Researcher: The target is the SET domain of the Aspergillus fumigatus histone-lysine N-methyltransferase specific for H3 lysine 36: ANVAVIKTEKKGFGLRAETDLRPHQFIFEYVGEVINEAQFRRRMRQYDEEGIKHFYFMSLSRGEFVDATKKGNLGRFCNHSCNPNCYVDKWVVGEKLRMGIFAERAIQAGEELVFNYN

The starting design is a 69-residue minibinder: ELDFTLSFELAGNPDELLATFFSIFAKIESPKEREQVKEQAKAVMAKLFGEDAVKSVNWKEAESVRKVR

Predicted structure:
Amino acid sequence: ANVAVIKTEKKGFGLRAETDLRPHQFIFEYVGEVINEAQFRRRMRQYDEEGIKHFYFMSLSRGEFVDATKKGNLGRFCNHSCNPNCYVDKWVVGEKLRMGIFAERAIQAGEELVFNYN
Amino acid sequence: ELDFTLSFELAGNPDELLATFFSIFAKIESPKEREQVKEQAKAVMAKLFGEDAVKSVNWKEAESVRKVR
């Protein structure tokens, strides 16, 4: 595989490139449940009440969110940076929203993968 | 005339190739170029992953891809 989950120096998790990646190369699909704002607020409360330590939510557009907490993939471990080396591209196939993480520039094996959440 | 074959050849499996296809195809308006890119994706998928991988994809549905704002 071209990515691995790592434990960062700050004791959180991140993703690392395991191979060199070229600019605009597809790296992974960011997988999660697409939910509306009401569902997002309910799940925030529910997860807190359940004692879940790490919630994985990403804002998509006005009123839409992705919840990768329970039905997600390794993409949820990809950290935020204001100076990213990856970008998100979004599209709909049929009626299903899908998200891909792509290299913004050449990335060497061993580099942490980061994208701008905003 | 753009050739996306090298971009498709970076894929490690059919799902990655399809994701690359979606990102490129959603941005192309010319019917001629859309057909060319689709045929490039199919050719590379067959080359790397076999004809069964190509057959397993619903290409009509894949062609419906559109960008999200």
């Amino acid at each position: 595989a071209n990515v691995a989950v790592i434990k960062t120096e700050k004791k959180g998790f991140g993703l690392r490139a395991e191979t060199d990646l070229r600019p605009h190369q597809f790296i992974f699909e960011y997988v999660g449940e697409v939910i509306n704002e009401a569902q997002f607020r309910r799940r925030m409360r529910q997860y807190d009440e359940e004692g879940i330590k790490h919630f994985y939510f990403m804002s998509l557009s006005r009123g839409e969110f992705v919840d990768a907490t329970k039905k997600g993939n390794l993409g949820r471990f990809c950290n935020h940076s204001c100076n990213p080396n990856c970008y998100v591209d979004k599209w709909v196939v049929g009626e299903k929203l899908r998200m891909g993480i792509f290299a913004e520039r050449a990335i060497q094996a061993g580099e942490e993968l980061v994208f701008n959440y905003n | 005339e753009l050739d996306f074959t090298l971009s498709f050849e970076l894929a490690g499996n059919p799902d990655e190739l399809l994701a690359t296809f979606f990102s490129i195809f959603a941005k192309i308006e010319s019917p001629k170029e859309r057909e060319q890119v689709k045929e490039q994706a199919k050719a590379v998928m067959a080359k790397l992953f076999g004809e069964d991988a190509v057959k397993s994809v619903n290409w009509k549905e894949a062609e419906s891809v559109r960008k999200v704002r």

Where do they meet?

Modeller: Mainly on the target's strands, around Lys90 to Val93 and Phe102, and at its loop residue Phe26. The binder's second helix lies over the aromatic side chains, while its tail pairs with a target strand through backbone hydrogen bonds. Every structure and binding outcome discussed here is computed, not measured.

Researcher: With the start as the running best, what does Ser23Trp do?

Modeller: Ser23, in the binder's second helix, rests against target Phe102. With tryptophan there, the modelled interface deteriorates. No reliable pose emerges, so the reason is an inference: the indole may need more room than exists between helix and target.

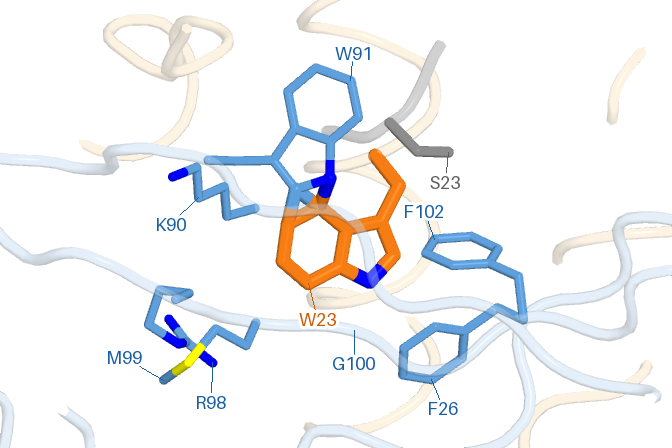
Ser23Trp, with the old side chain gray, the new one orange, and target residues including Phe26, Trp91 and Phe102 blue. Each close-up shows one of several predicted models, with close polar atoms joined by dashes; a bond that most other predictions lack is treated as absent in the text.

Researcher: What about Glu16Lys, on the same helix?

Modeller: Glu16 lies against target Phe26, and reversing its charge is disfavored by the calculation. The binder's placement becomes uncertain. Lysine also has methylene groups to offer the ring, so the missing carboxylate or the added positive charge may be responsible.

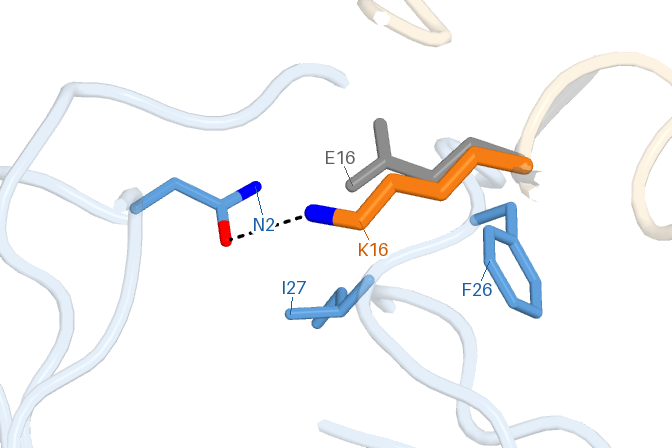
Glu16Lys beside target Asn2, Phe26 and Ile27.

Researcher: How does Val65Ser fare?

Modeller: Val65 sits in the binder's tail loop, nestled against target Trp91 and Val93. Predicted affinity decreases sharply, and the candidate has no dependable bound arrangement. A small, polar serine probably covers that hydrophobic patch poorly, and burying a hydroxyl without a partner is costly.

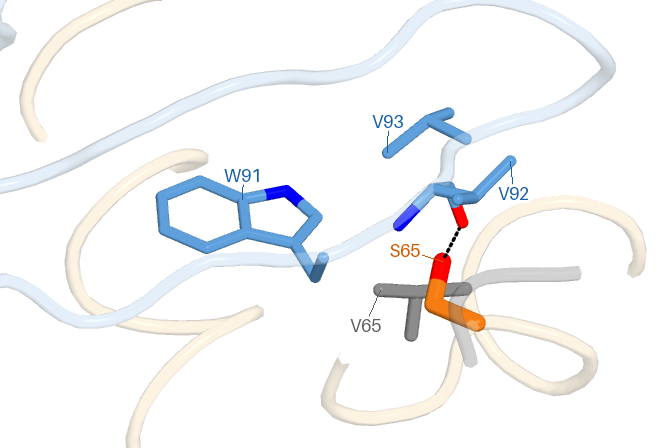
Val65Ser with target Trp91, Val92 and Val93.

Researcher: And Phe22Met?

Modeller: The binder's Phe22 reaches from the second helix to the same target pair, Trp91 and Val93. Methionine is predicted to diminish binding. Its contacts cannot be assigned with confidence, but a flexible chain, though hydrophobic, may be a poor substitute for a broad, rigid ring.

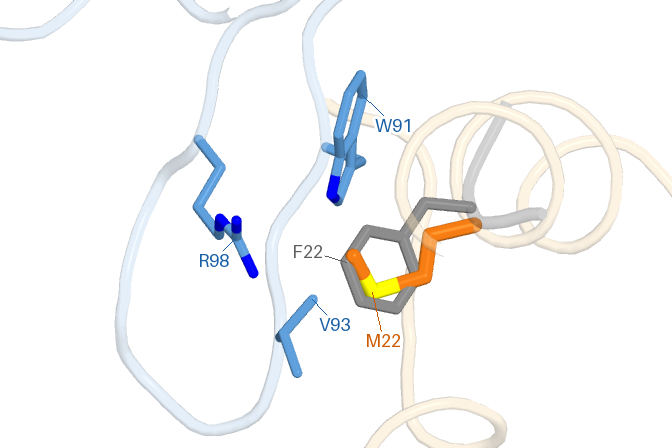
Phe22Met near target Trp91, Val93 and Arg98.

Researcher: What happens with Val65Tyr?

Modeller: This puts an aromatic ring where valine meets target Trp91 and Val93. The predicted effect is strongly negative, with no trustworthy pose. Tyrosine may be too large to fit while the neighboring binder backbone stays paired with the target strand.

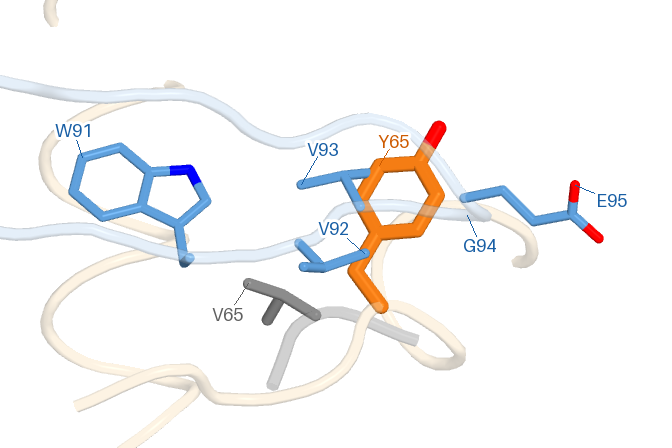
Val65Tyr laid onto the earlier design's pose, with target Trp91 through Glu95.

Researcher: What does the calculation make of Ala62Glu?

Modeller: Ala62, in the binder's fifth helix, only grazes target Val93. The change is heavily disfavored, and no clear complex is predicted. A longer, charged side chain may crowd a nonpolar spot or disturb the binder's fold. Light contact does not necessarily mean spare room.

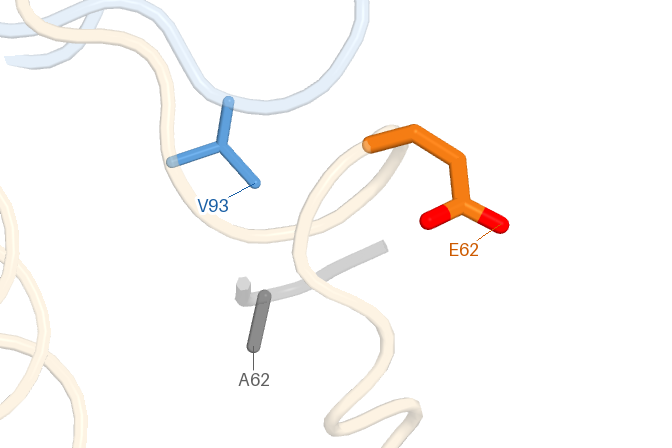
Ala62Glu laid onto the earlier design's pose, beside target Val93.

Researcher: How about Ser23Ile?

Modeller: Isoleucine replaces the serine touching target Phe102, and predicted affinity decreases. The pose is unresolved. Since tryptophan is also disfavored, this position seems to suit a small side chain, although both changes also remove a hydroxyl that could matter.

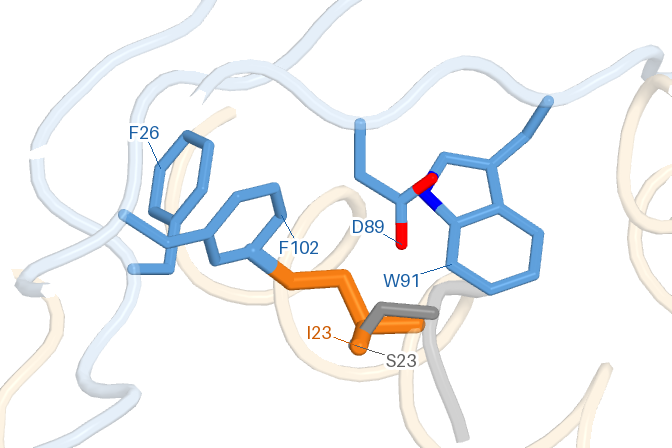
Ser23Ile among target Phe26, Asp89, Trp91 and Phe102.

Researcher: And Val65Ile?

Modeller: It adds one carbon to the side chain lying on target Trp91 and Val93. The modelled interface deteriorates, though less than with serine or tyrosine. The new contacts are uncertain. Isoleucine keeps valine's branch at the beta carbon, which suits an extended backbone and may soften the cost of extra bulk.

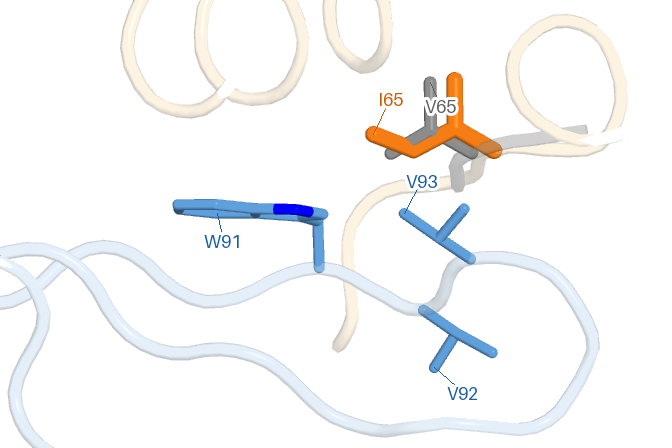
Val65Ile next to target Trp91, Val92 and Val93.

Researcher: Where does Val65Leu come out?

Modeller: Here the valine facing target Trp91 and Val93 gives way to a side chain that branches farther out. This is predicted to diminish binding greatly, leaving no convincing pose. Leucine and isoleucine are the same size, so their difference suggests that shape matters alongside hydrophobicity.

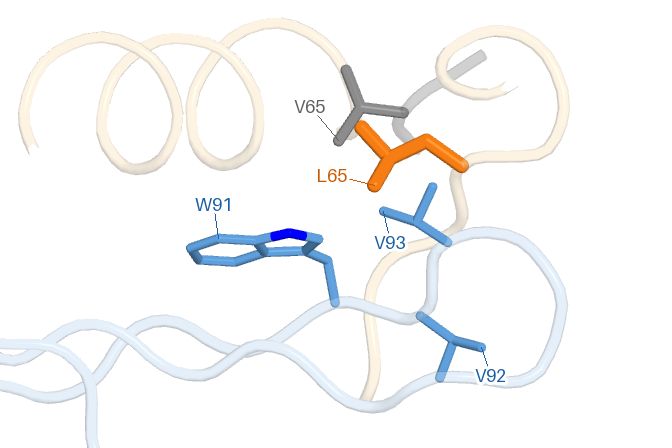
Val65Leu alongside target Trp91, Val92 and Val93.

Researcher: What is the effect of Thr20Phe?

Modeller: Thr20, on the binder's second helix, just brushes target Phe26. The predicted effect is negative and large. Without a reliable structure I can only suggest that the new ring wedges the helix away from the target's aromatic surface.

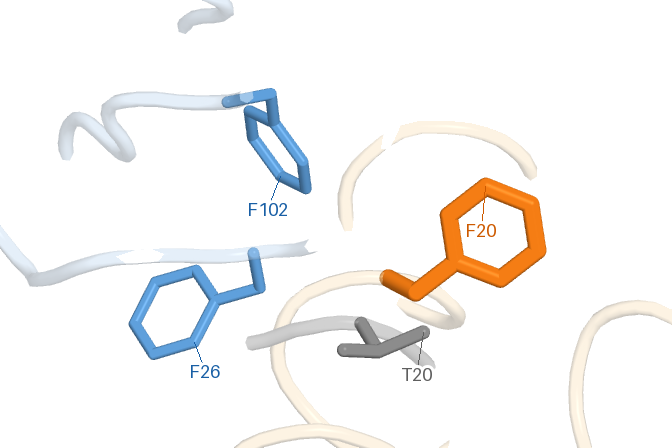
Thr20Phe with target Phe26 and Phe102.

Researcher: And Val65Trp?

Modeller: The largest side chain takes valine's place against target Trp91 and Val93. The calculation strongly disfavors it and cannot settle on a binding mode. Crowding is the likely cause, as with tyrosine. The start remains the running best.

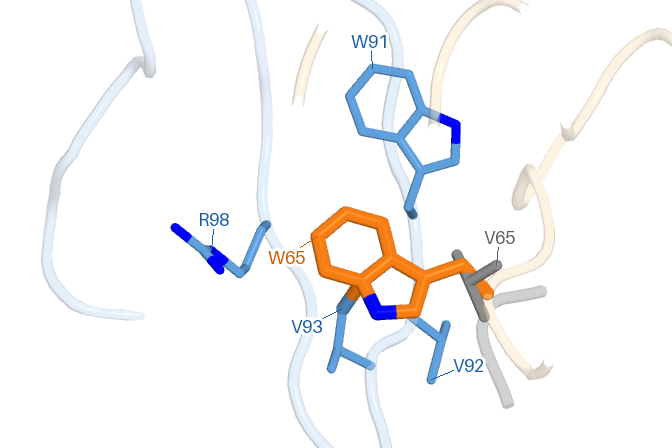
Val65Trp near target Trp91, Val92, Val93 and Arg98.

Researcher: What does Leu6Glu do?

Modeller: Leu6, in the binder's first helix, has no consistent contact with the target. Predicted affinity increases greatly, and this candidate becomes the running best, so Glu6 is carried forward. The glutamate makes no lasting target contact either. Elsewhere, binder Ser23 gains a contact with target Trp91 while binder Ala19 loses its own. That shift does not explain so large a gain. Perhaps glutamate suits a solvent-facing position better, or helps the helices settle.

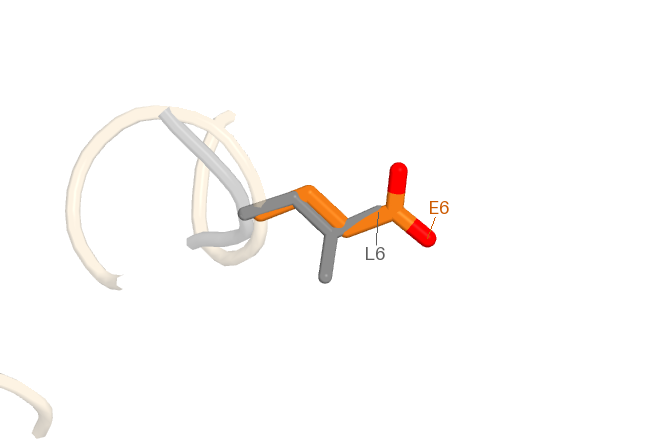
Leu6Glu, with no target residue close enough to be drawn.

Researcher: On that background, how does Arg66Met compare?

Modeller: Arg66, in the binder's tail, shares a backbone hydrogen bond with target Val92. With methionine, the modelled interface deteriorates. That bond survives, but the one from binder Ser64 to the backbone of target Gly94 disappears. Arginine may therefore help position the adjoining stretch of the binder.

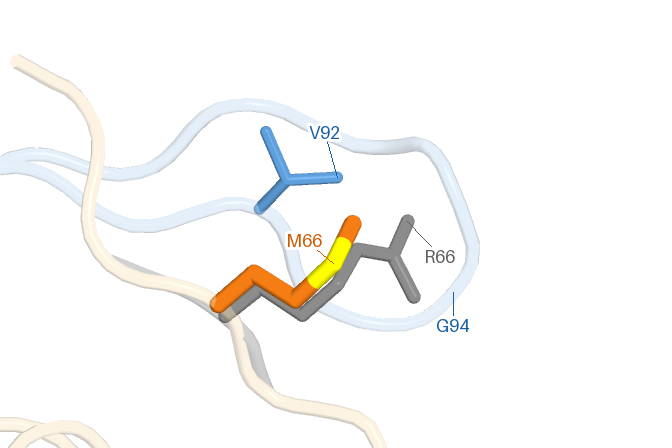
Arg66Met beside target Val92 and Gly94.

Researcher: What about Phe22Ile?

Modeller: It removes the binder ring that leans on target Trp91 and Val93. Predicted affinity decreases steeply against the running best, and the binder has no well-defined placement. Isoleucine is shorter and, like methionine, lacks a flat aromatic face, which this patch appears to prefer from the helix.

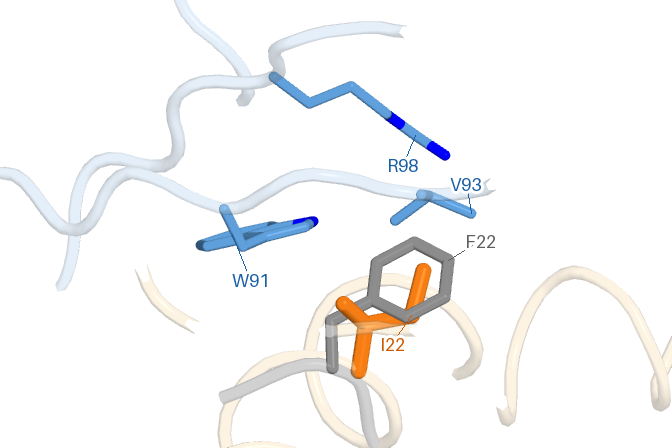
Phe22Ile with target Trp91, Val93 and Arg98.

Researcher: And Glu16Leu?

Modeller: In the running best, Glu16 touches target Phe26 and also hydrogen-bonds to the backbone of target Ala1. Leucine is strongly disfavored by the calculation, with no credible pose to inspect. Neither leucine's side chain nor lysine's can accept such a bond, which points to the carboxylate as useful.

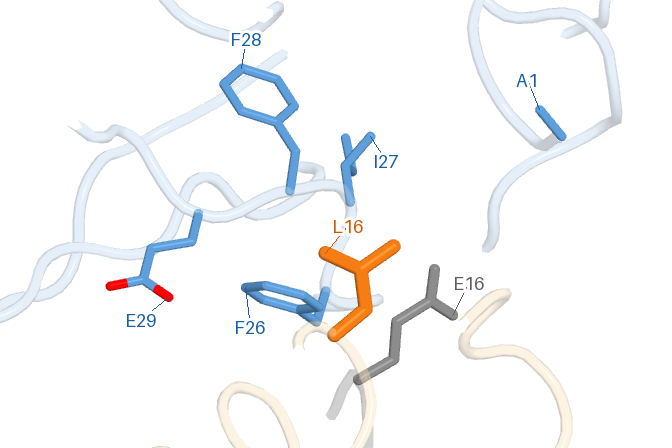
Glu16Leu among target residues including Ala1, Phe26 and Ile27.

Researcher: How does Val65Leu behave with Glu6 present?

Modeller: Val65 still sits against target Trp91 and Val93 in the running best. The predicted effect of leucine is again strongly negative, and the pose is again uncertain. The apparent preference for valine's compact shape holds in both backgrounds.

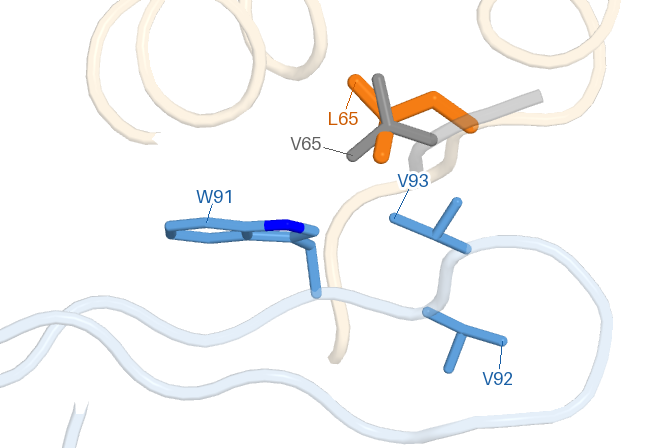
Val65Leu shown with target Trp91, Val92 and Val93.

Researcher: What happens with Arg69Asn?

Modeller: Arg69, at the tip of the binder's tail, makes only glancing contact with target Lys90. The change is predicted to boost binding and joins the running best. Asn69 forms a backbone hydrogen bond to that lysine. Removing a positive charge near it may let the tail lie closer, so the benefit need not be specific to asparagine.

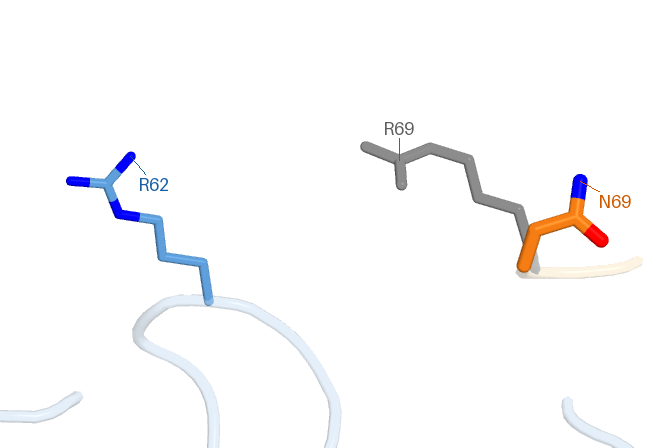
Arg69Asn with target Arg62.

Researcher: Which candidate is best overall?

Modeller: Leu6Glu/Arg69Asn, which the calculation favors over the start by a wide margin and gives a confident interface. Its sequence is: ELDFTESFELAGNPDELLATFFSIFAKIESPKEREQVKEQAKAVMAKLFGEDAVKSVNWKEAESVRKVN

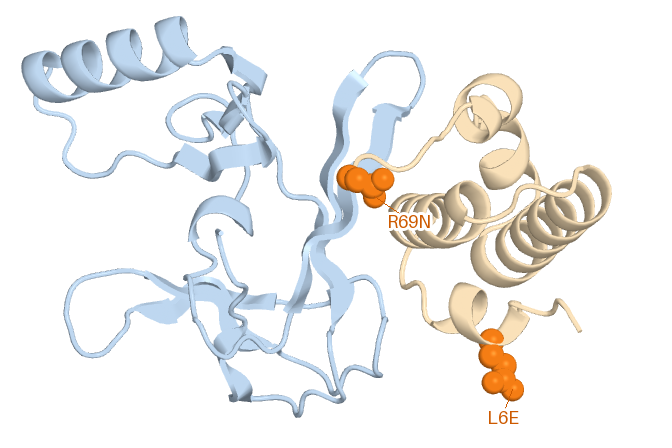
The whole final complex, target pale blue and binder pale orange, with the side chains changed by Leu6Glu/Arg69Asn as orange spheres.

Researcher: So what does this target want from a binder?

Modeller: The predictions favor closely fitted hydrophobic cover for target Trp91 and Val93, from an aromatic ring at binder position 22 and a compact, beta-branched valine at 65. Beside these, an extended tail pairs with the target strand: binder Arg66 with target Val92, and binder Val68 with target Lys90. In the final model, binder Ser64 and Asn69 add hydrogen bonds to target Gly94 and Lys90, and binder Lys67 forms a salt bridge with target Asp89, though no candidate tests that bridge.

Along the binder's second helix, the predictions favor glutamate at 16 and small residues at 20 and 23, facing target Phe26 and Phe102. They also prefer glutamate to leucine at binder position 6, away from the interface, and asparagine to arginine at 69.

They disfavor extra bulk at binder positions 20 and 23, glutamate at 62, methionine at 66, and loss of the carboxylate at 16 or the ring at 22. At 65, every replacement tried lowers predicted affinity, even valine's closest relatives, so hydrophobicity seems to help this interface only when the shape fits.